Designing a minibinder against a DUF4440 domain protein

A binding site made largely of β-strands poses a chemical problem: greasy side chains, charges and backbone groups lie close together, and a partner has to cover the first without stranding the others. Our target, a DUF4440 domain-containing protein from Panagrolaimus, presents such a site.

Target sequence: MKYFVAKDAKGLTSLYHPDAVLIHQGKWCVYGTDEILKKNEEIVNMTWDFDLEEVSTEGTGDGKFVIHKSNFTGKSDPNKKGWFAQIYMKGDDGKFLIVHDIFNM

Starting binder sequence: SDEEFEELLEELLEALKEAIKIYRDGDEEEVEDAIDSIDEFKDTIDDYIEFFEEENEDFKVEILEILKESFETLREELEEMLEEFEEQ

Predicted complex (target, then binder):
């Protein structure tokens, strides 16, 4: 959210686990923060003027994983619409990092 | 149990990572084997989805459906690689 407005690819990538997977549904798949940073640089530099609608944010019973799902729609371009789903994993320090991220546009 | 489900998640996430490595660096035989492995994981996911639907564990079903979509995307990419090998 705030990282897209700020076009902050490094900030966005800092949310990802070193072994995270990022998937553009039906298009491509990458793993690891180096490749994810390259993709996030492309993504944050897109023209983003969008509305987010949270679909769900729920944790597993032990709180080790949190799953966040949202829809998005371009404010000035209704053909720019899609969704994403992120799986966060709790680390030993109690911090959650994205281990799996899939989106479609 | 939630502990068993979390172990399943970790196994599936590791399987995705391993398959993406084959997508990056695999030869034709490795790609064929990865596609077969993905099909086995998708079948396992479907079995767990059916089980959790009967148990009214909607959240676990949602997570498994997310991972199934990821496996399908990777499978499609691997199929395209296989077609490219055949054009040579």
């Amino acid at each position: 959210m705030k990282y897209f407005v700020a076009k902050d690819a490094k900030g966005l990538t800092s949310l990802y686990h070193p072994d995270a997977v990022l998937i553009h549904q039906g298009k491509w798949c990458v793993y690891g923060t180096d490749e994810i940073l390259k993709k996030n640089e492309e993504i944050v530099n897109m023209t983003w003027d969008f509305d987010l609608e949270e679909v769900s944010t729920e944790g597993t019973g032990d709180g080790k994983f949190v799953i966040h799902k949202s829809n998005f729609t371009g404010k000035s371009d209704p053909n720019k619409k899609g969704w994403f789903a992120q799986i966060y994993m709790k680390g030993d320090d109690g911090k959650f990092l994205i281990v799996h991220d899939i989106f479609n546009m | 149990s939630d502990e068993e489900f979390e172990e399943l998640l970790e196994e599936l996430l590791e399987a995705l990572k391993e398959a993406i490595k084959i997508y990056r660096d695999g030869d034709e035989e490795e790609v064929e084997d990865a596609i077969d492995s993905i099909d086995e994981f998708k079948d396992t996911i479907d079995d767990y989805i059916e089980f959790f639907e009967e148990e009214n564990e909607d959240f676990k079903v949602e997570i498994l459906e997310i991972l199934k979509e990821s496996f399908e995307t990777l499978r499609e990419e691997l199929e395209e690689m296989l077609e490219e090998f055949e054009e040579q």

The binder is an 88-residue helical protein that meets the target through helices 1 and 3. All structures and outcomes here are computed rather than measured, and real binding may differ. Each round edits the current lead, initially the starting design, and is judged against it. Residues belong to the binder unless identified as the target's.

Round 1. Where Glu10 to Asp and Lys17 to Ile are made in helix 1, predicted affinity is preserved. Asp10 keeps the salt bridge to target Lys64 but no longer lies against target Phe65. Ile17 holds on to target Tyr31 and lets go of target Asp19. The lost contacts seem to cost little, and the lead stays.

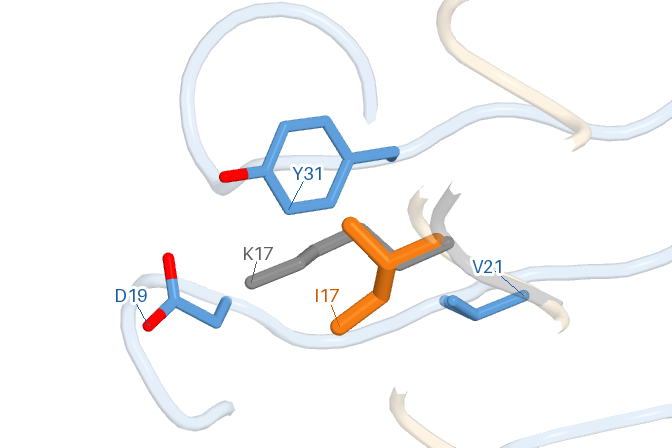
Lys17 to Ile near target Asp19, Val21 and Tyr31, with the old side chain gray, the new one orange and target residues blue. Here and below, any dashes link polar atoms that lie close in one sampled model; a bond that most other predictions lack is treated as absent in the text.

Round 2. Glu6 to Arg in helix 1, with Glu77 to Lys in helix 3, has a neutral influence on predicted binding. Arg6 gives up a hydrogen bond to target Thr60 but turns a like-charge encounter with target Asp62 into a salt bridge. Lys77 hydrogen-bonds to the backbone of target Lys27. Gains and losses may cancel; neither edit is kept.

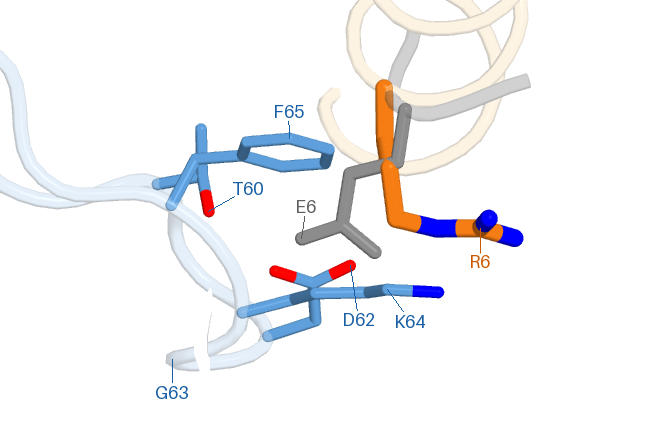
Glu6 to Arg beside target Thr60, Asp62 and Phe65.

Round 3. Binding is modelled for Arg24 to Glu and Glu69 to Met, which together help it. At the end of helix 1's contact stripe, position 24 trades a salt bridge with target Glu35 for a hydrogen bond to the backbone of target Tyr31. In helix 3, position 69 trades a hydrogen bond to target Gln25 for packing against target Trp83. Methionine's flexible, nonpolar chain suits an aromatic ring, though either edit could explain the gain. This becomes the current lead.

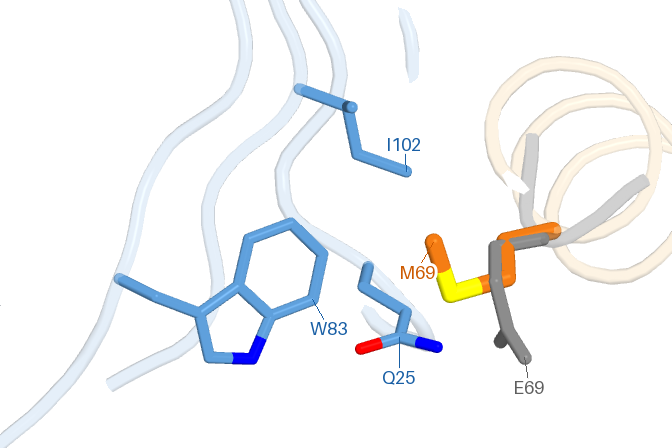
Glu69 to Met near target Gln25, Trp83 and Ile102.

Round 4. With Glu24 to His and Ile63 to His, predicted binding is essentially untouched. His24 finds no lasting partner, while His63, in helix 3, stays on target Ile67 and also reaches target Lys69. The backbone hydrogen bond from Glu24 thus looks dispensable, at least in this pairing. The lead is unchanged.

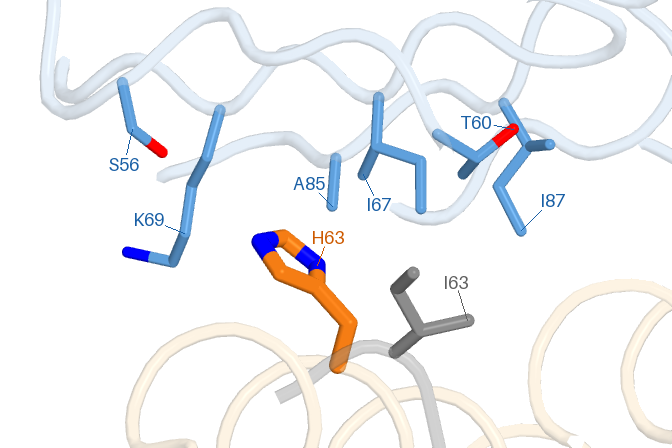
Ile63 to His near target Ile67 and Lys69.

Round 5. For Glu6 to Gln, the computed change in binding is a decrease. Removing the charge beside target Asp62 sounds helpful, but Gln6 loses the hydrogen bond to target Thr60 and the packing on target Phe65, and Asp2 leaves target Gly61. Unlike arginine in round 2, glutamine offers no salt bridge in return, which may be the difference. Glu6 stays.

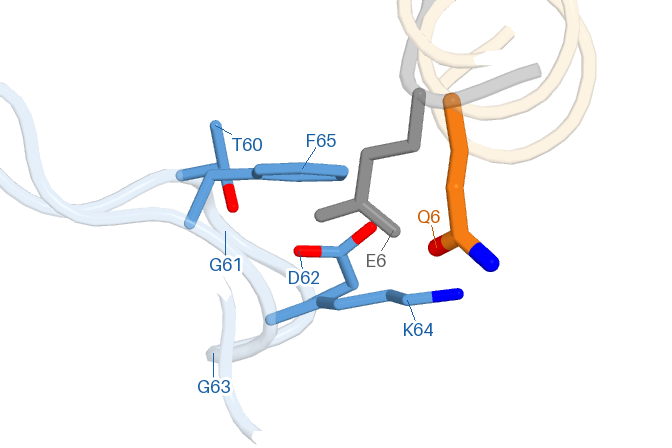
Glu6 to Gln beside target Thr60, Asp62, Lys64 and Phe65.

Round 6. The variant with Ile20 to Leu and Thr73 to Val has lower predicted affinity than the current lead. Leu20, in helix 1, touches the same target residues as before: Val21, Cys29, Val30 and Tyr31. Val73, in helix 3, has threonine's shape without its hydroxyl, and loses the hydrogen bond to the backbone of target Gly26 along with contact to target Cys29. That is a plausible cost, although Leu20 may share the blame. Both are dropped.

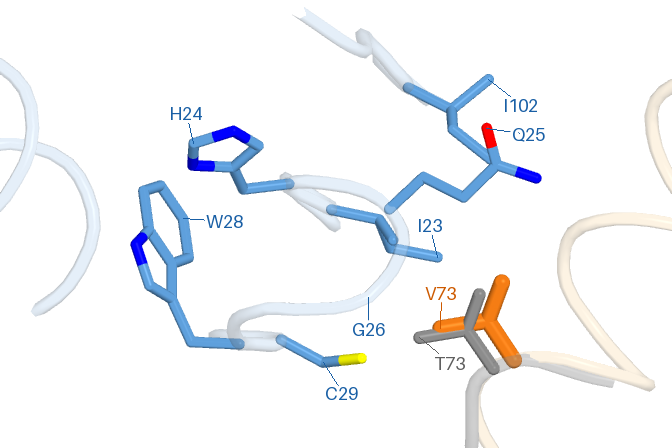
Thr73 to Val near target Ile23, Gln25, Gly26 and Cys29.

Round 7. Where Phe59 to Lys, Glu62 to Arg and Ser70 to Leu are made in helix 3, predicted affinity falls steeply. In the lead, Phe59 covers target Glu58, Gly59, Thr60 and Ile67, Glu62 pairs with target Lys69, and Ser70 hydrogen-bonds to target His100. The variant cannot be placed reliably on the target, so its contacts are unknown. It is discarded.

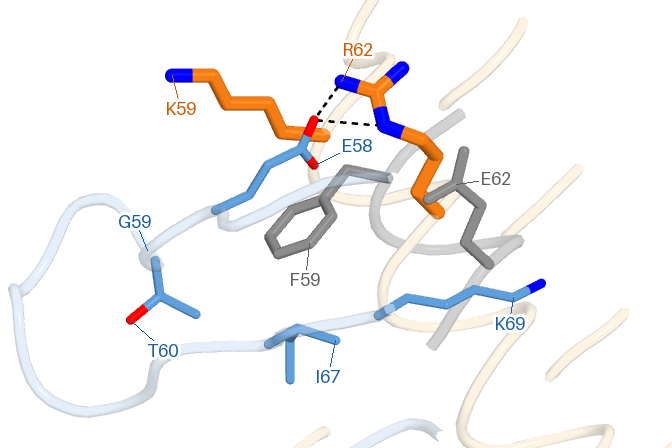
Phe59 to Lys and Glu62 to Arg, with target Glu58, Thr60, Ile67 and Lys69.

Round 8. Phe59 to Lys and Ser70 to Leu, now with Thr73 to Ser, disfavor binding in the prediction. Ser73 keeps the bond to target Gly26 but loses packing on target Ile23 and Cys29. Leu70 lies against target Ile23, His100 and Ile102 yet cannot hydrogen-bond to the histidine, and Lys59 brings a charge near nonpolar target Ile67. The loss is milder than in round 7, hinting that Arg62 did extra harm there, perhaps by repelling target Lys69. The lead stands.

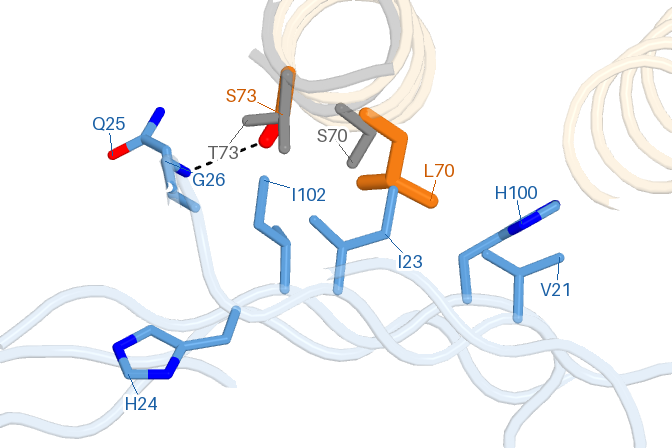
Thr73 to Ser and Ser70 to Leu near target Ile23, Gly26, His100 and Ile102.

Round 9. Binding is computed for Glu62 to Gln, Leu67 to Trp and Ser70 to Glu, which hurt it badly. Gln62 swaps the salt bridge with target Lys69 for a hydrogen bond to target Glu58. Trp67 keeps target His100 but loses target Ile87. Glu70 still bonds to that histidine, while pressing a carboxylate against target Ile23 and Ile102. Added bulk and a partly buried charge probably suit this central patch poorly, and nothing is kept.

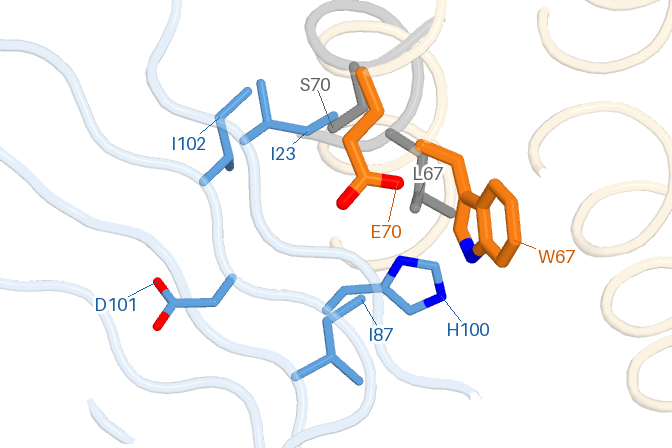
Ser70 to Glu and Leu67 to Trp near target Ile23, Ile87, His100 and Ile102.

Round 10. With Glu77 to Val alone, binding is expected to improve. Glu77 only grazes target Lys27, and Val77 just brushes target Lys27 and Trp28. Such faint contacts do not explain the gain, although a small nonpolar group may sit more easily at this rim. Val77 joins the current lead.

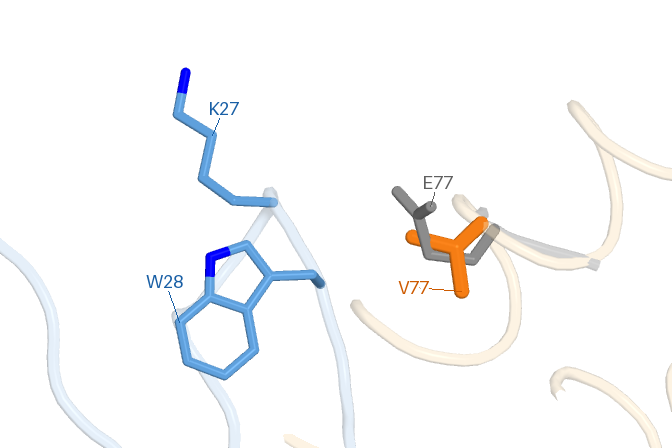
Glu77 to Val beside target Lys27 and Trp28.

Round 11. For Phe59 to His, Glu62 to Val and Ser70 to Lys, the predicted change is a large decrease. No trustworthy arrangement of the complex emerges. The edits remove the phenyl ring over target Ile67, the salt bridge to target Lys69 and the small hydroxyl beside target His100 all at once, so we cannot single one out. The lead is retained.

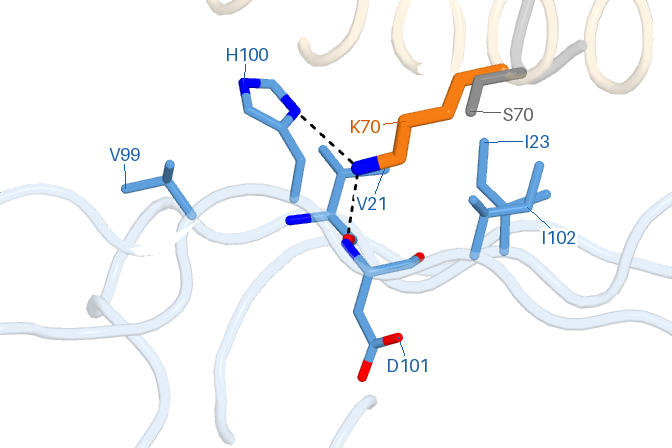
Ser70 to Lys, with target Ile23, His100 and Ile102.

Round 12. Compared with the current lead, the variant carrying Ile20 to Leu and Phe59 to Asn is predicted to bind less tightly. Asn59 hydrogen-bonds to target Glu58 but abandons target Gly59, Thr60 and Ile67. Leu20 again keeps its neighbors, while Glu24 loses its backbone bond. Leucine at 20 has now appeared in two weaker variants, though never alone, and neither edit is adopted.

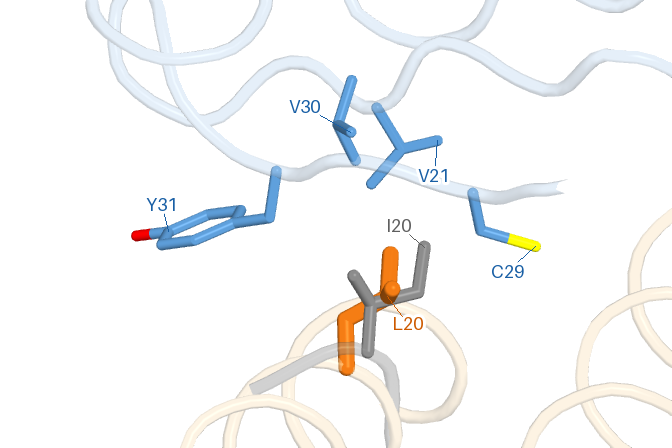
Ile20 to Leu against target Val21, Cys29, Val30 and Tyr31.

Round 13. Where Leu9 to Ile and Val77 to Ile are made, modelled affinity slips. Ile9, in helix 1, still rests on target Phe65, and Ile77 makes firmer contact with target Trp28. However, Leu13 comes off target Phe65 and Glu24 loses its backbone bond. Branching close to the backbone at position 9 may shift the helix, but the edited residues' own contacts reveal no cause. Both are set aside.

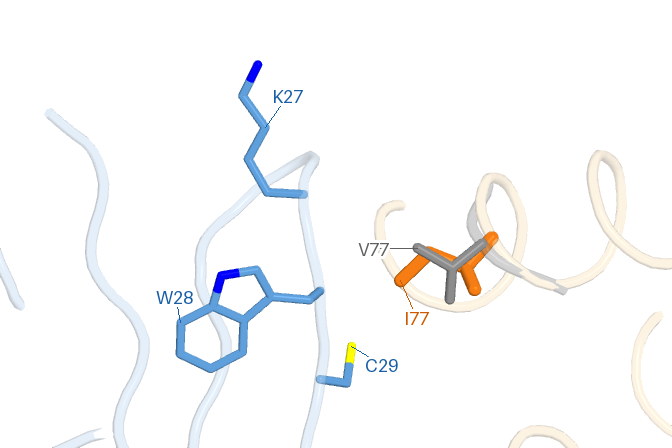
Val77 to Ile beside target Lys27 and Trp28.

Round 14. Glu6 to Lys with Phe59 to Tyr works against predicted binding. Lys6 forms a salt bridge with target Asp62 but leaves target Thr60 and Phe65, whereas arginine in round 2 kept the latter. Tyr59 touches only target Thr60, suggesting that the added hydroxyl displaces the ring. The lead does not change.

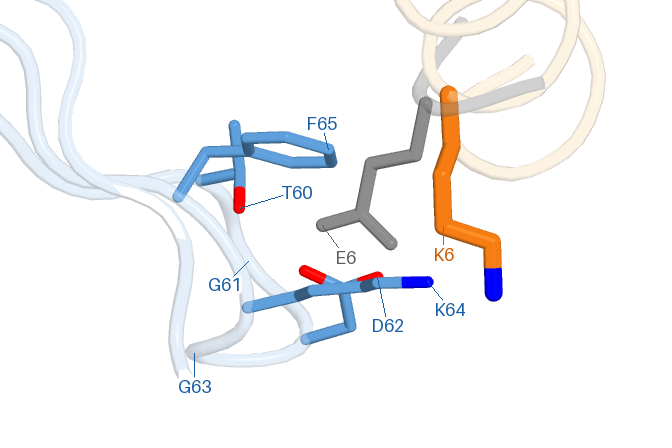
Glu6 to Lys beside target Thr60, Asp62 and Phe65.

Round 15. Binding is modelled for Lys17 to Leu, Ile20 to Val and Tyr48 to Lys, which jointly strengthen it. Leu17 adds target Val21 to its contacts with target Asp19 and Tyr31, and the smaller Val20 keeps all of isoleucine's partners. Position 48, in helix 2, has no lasting target contact either way. Leu13 now reaches target Ile87 and Leu16 reaches target His100, so helix 1 may settle more snugly, despite losing the Glu24 backbone bond. All three edits enter the current lead.

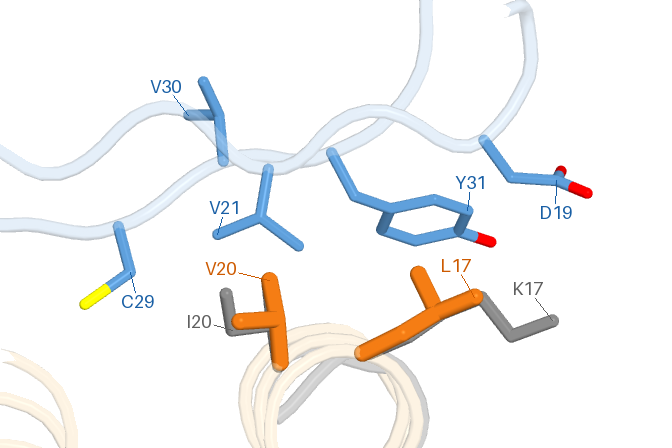
Ile20 to Val and Lys17 to Leu near target Asp19, Val21, Cys29 and Tyr31.

Round 16. With Asp2 to Met, Leu17 to His and Lys21 to Leu in helix 1, binding is expected to be compromised. Met2 adds contact with target Thr60, His17 hydrogen-bonds to the backbone of target Asp19 and Val99, and Leu21 stays on target Tyr31. Yet Glu6 loses its backbone bond to target Asp62, and Glu3 comes near that residue's like charge. The new bonds may not repay the cost of burying polar groups. The lead holds.

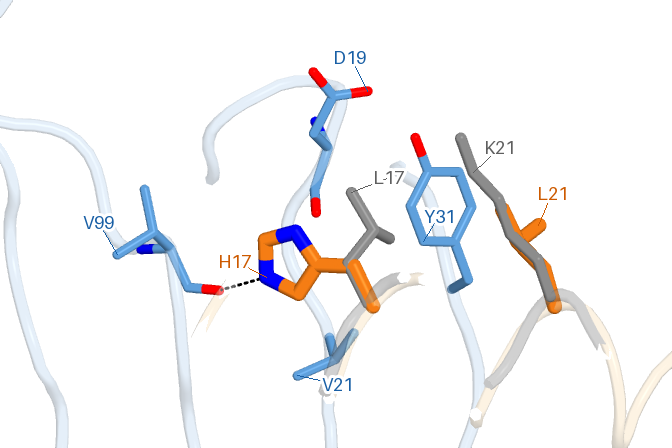
Leu17 to His and Lys21 to Leu near target Asp19, Val21, Tyr31 and Val99.

Round 17. For Glu10 to Gln and Lys21 to Gln, no appreciable change in binding is computed. Gln10 replaces the salt bridge to target Lys64 with a hydrogen bond, and Gln21 still lies on target Tyr31. Neither charge seems essential, and the edits are not carried forward.

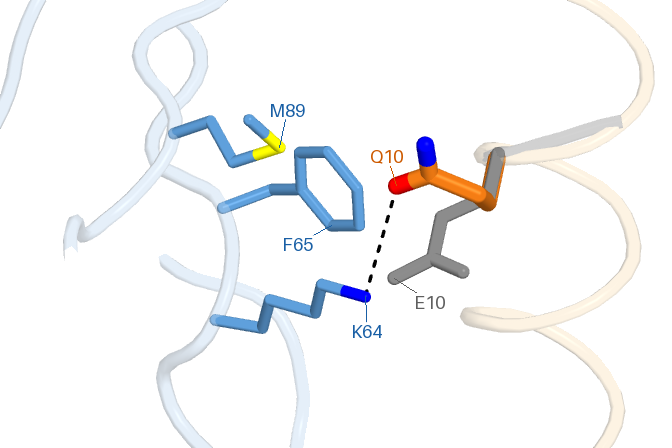
Glu10 to Gln near target Lys64 and Phe65.

Round 18. The variant with Phe59 to Leu and Glu62 to Gly has about the same predicted affinity as the current lead. Leu59 touches only target Glu58, and Gly62 gives up the salt bridge to target Lys69. The contacts do not explain this tolerance, but it warns us against blaming earlier losses simply on the missing ring or salt bridge. The lead is kept.

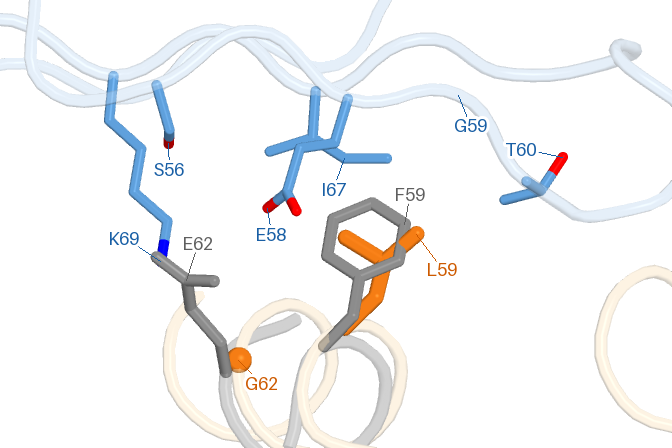
Phe59 to Leu and Glu62 to Gly near target Glu58, Ile67 and Lys69.

The best design overall is the lead from round 15, carrying Lys17 to Leu, Ile20 to Val, Arg24 to Glu, Tyr48 to Lys, Glu69 to Met and Glu77 to Val. It is predicted to bind far better than the start, through a confidently modelled interface.

Final binder sequence: SDEEFEELLEELLEALLEAVKIYEDGDEEEVEDAIDSIDEFKDTIDDKIEFFEEENEDFKVEILEILKMSFETLREVLEEMLEEFEEQ

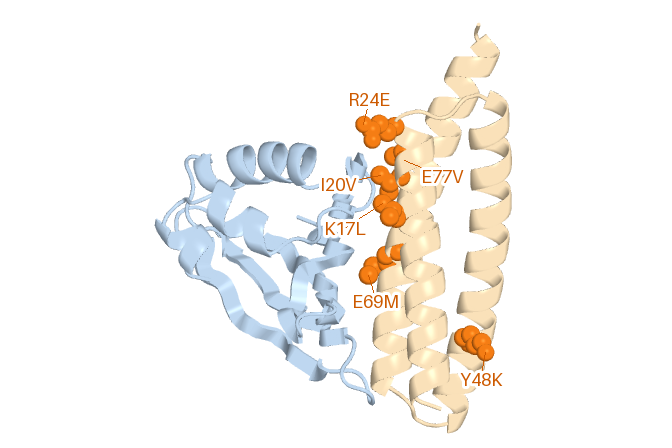
The final complex, with the target pale blue, the binder pale orange and side chains that differ from the start as orange spheres.

What does this target want? The predictions favor nonpolar side chains of moderate size across its strands. In helix 1, that means Leu9 and Leu13 on target Phe65, and Leu17 and Val20 on target Val21 and Tyr31. In helix 3, it means Leu67 on target Ile87 and His100, Met69 on target Trp83, Phe or Leu at 59, and Val77 at the rim. They also favor a few well-placed polar groups: Glu6 at target Thr60, Ser70 at target His100 and Thr73 at the backbone of target Gly26. Positions 10, 21, 24 and 62 appear more forgiving.

The predictions argue against Gln at 6, and against larger residues at 67 or 70, polar ones at 59 and Leu at 20, although these last were tested only in combination. Throughout, an extra hydrogen bond or salt bridge is no guarantee of better predicted binding.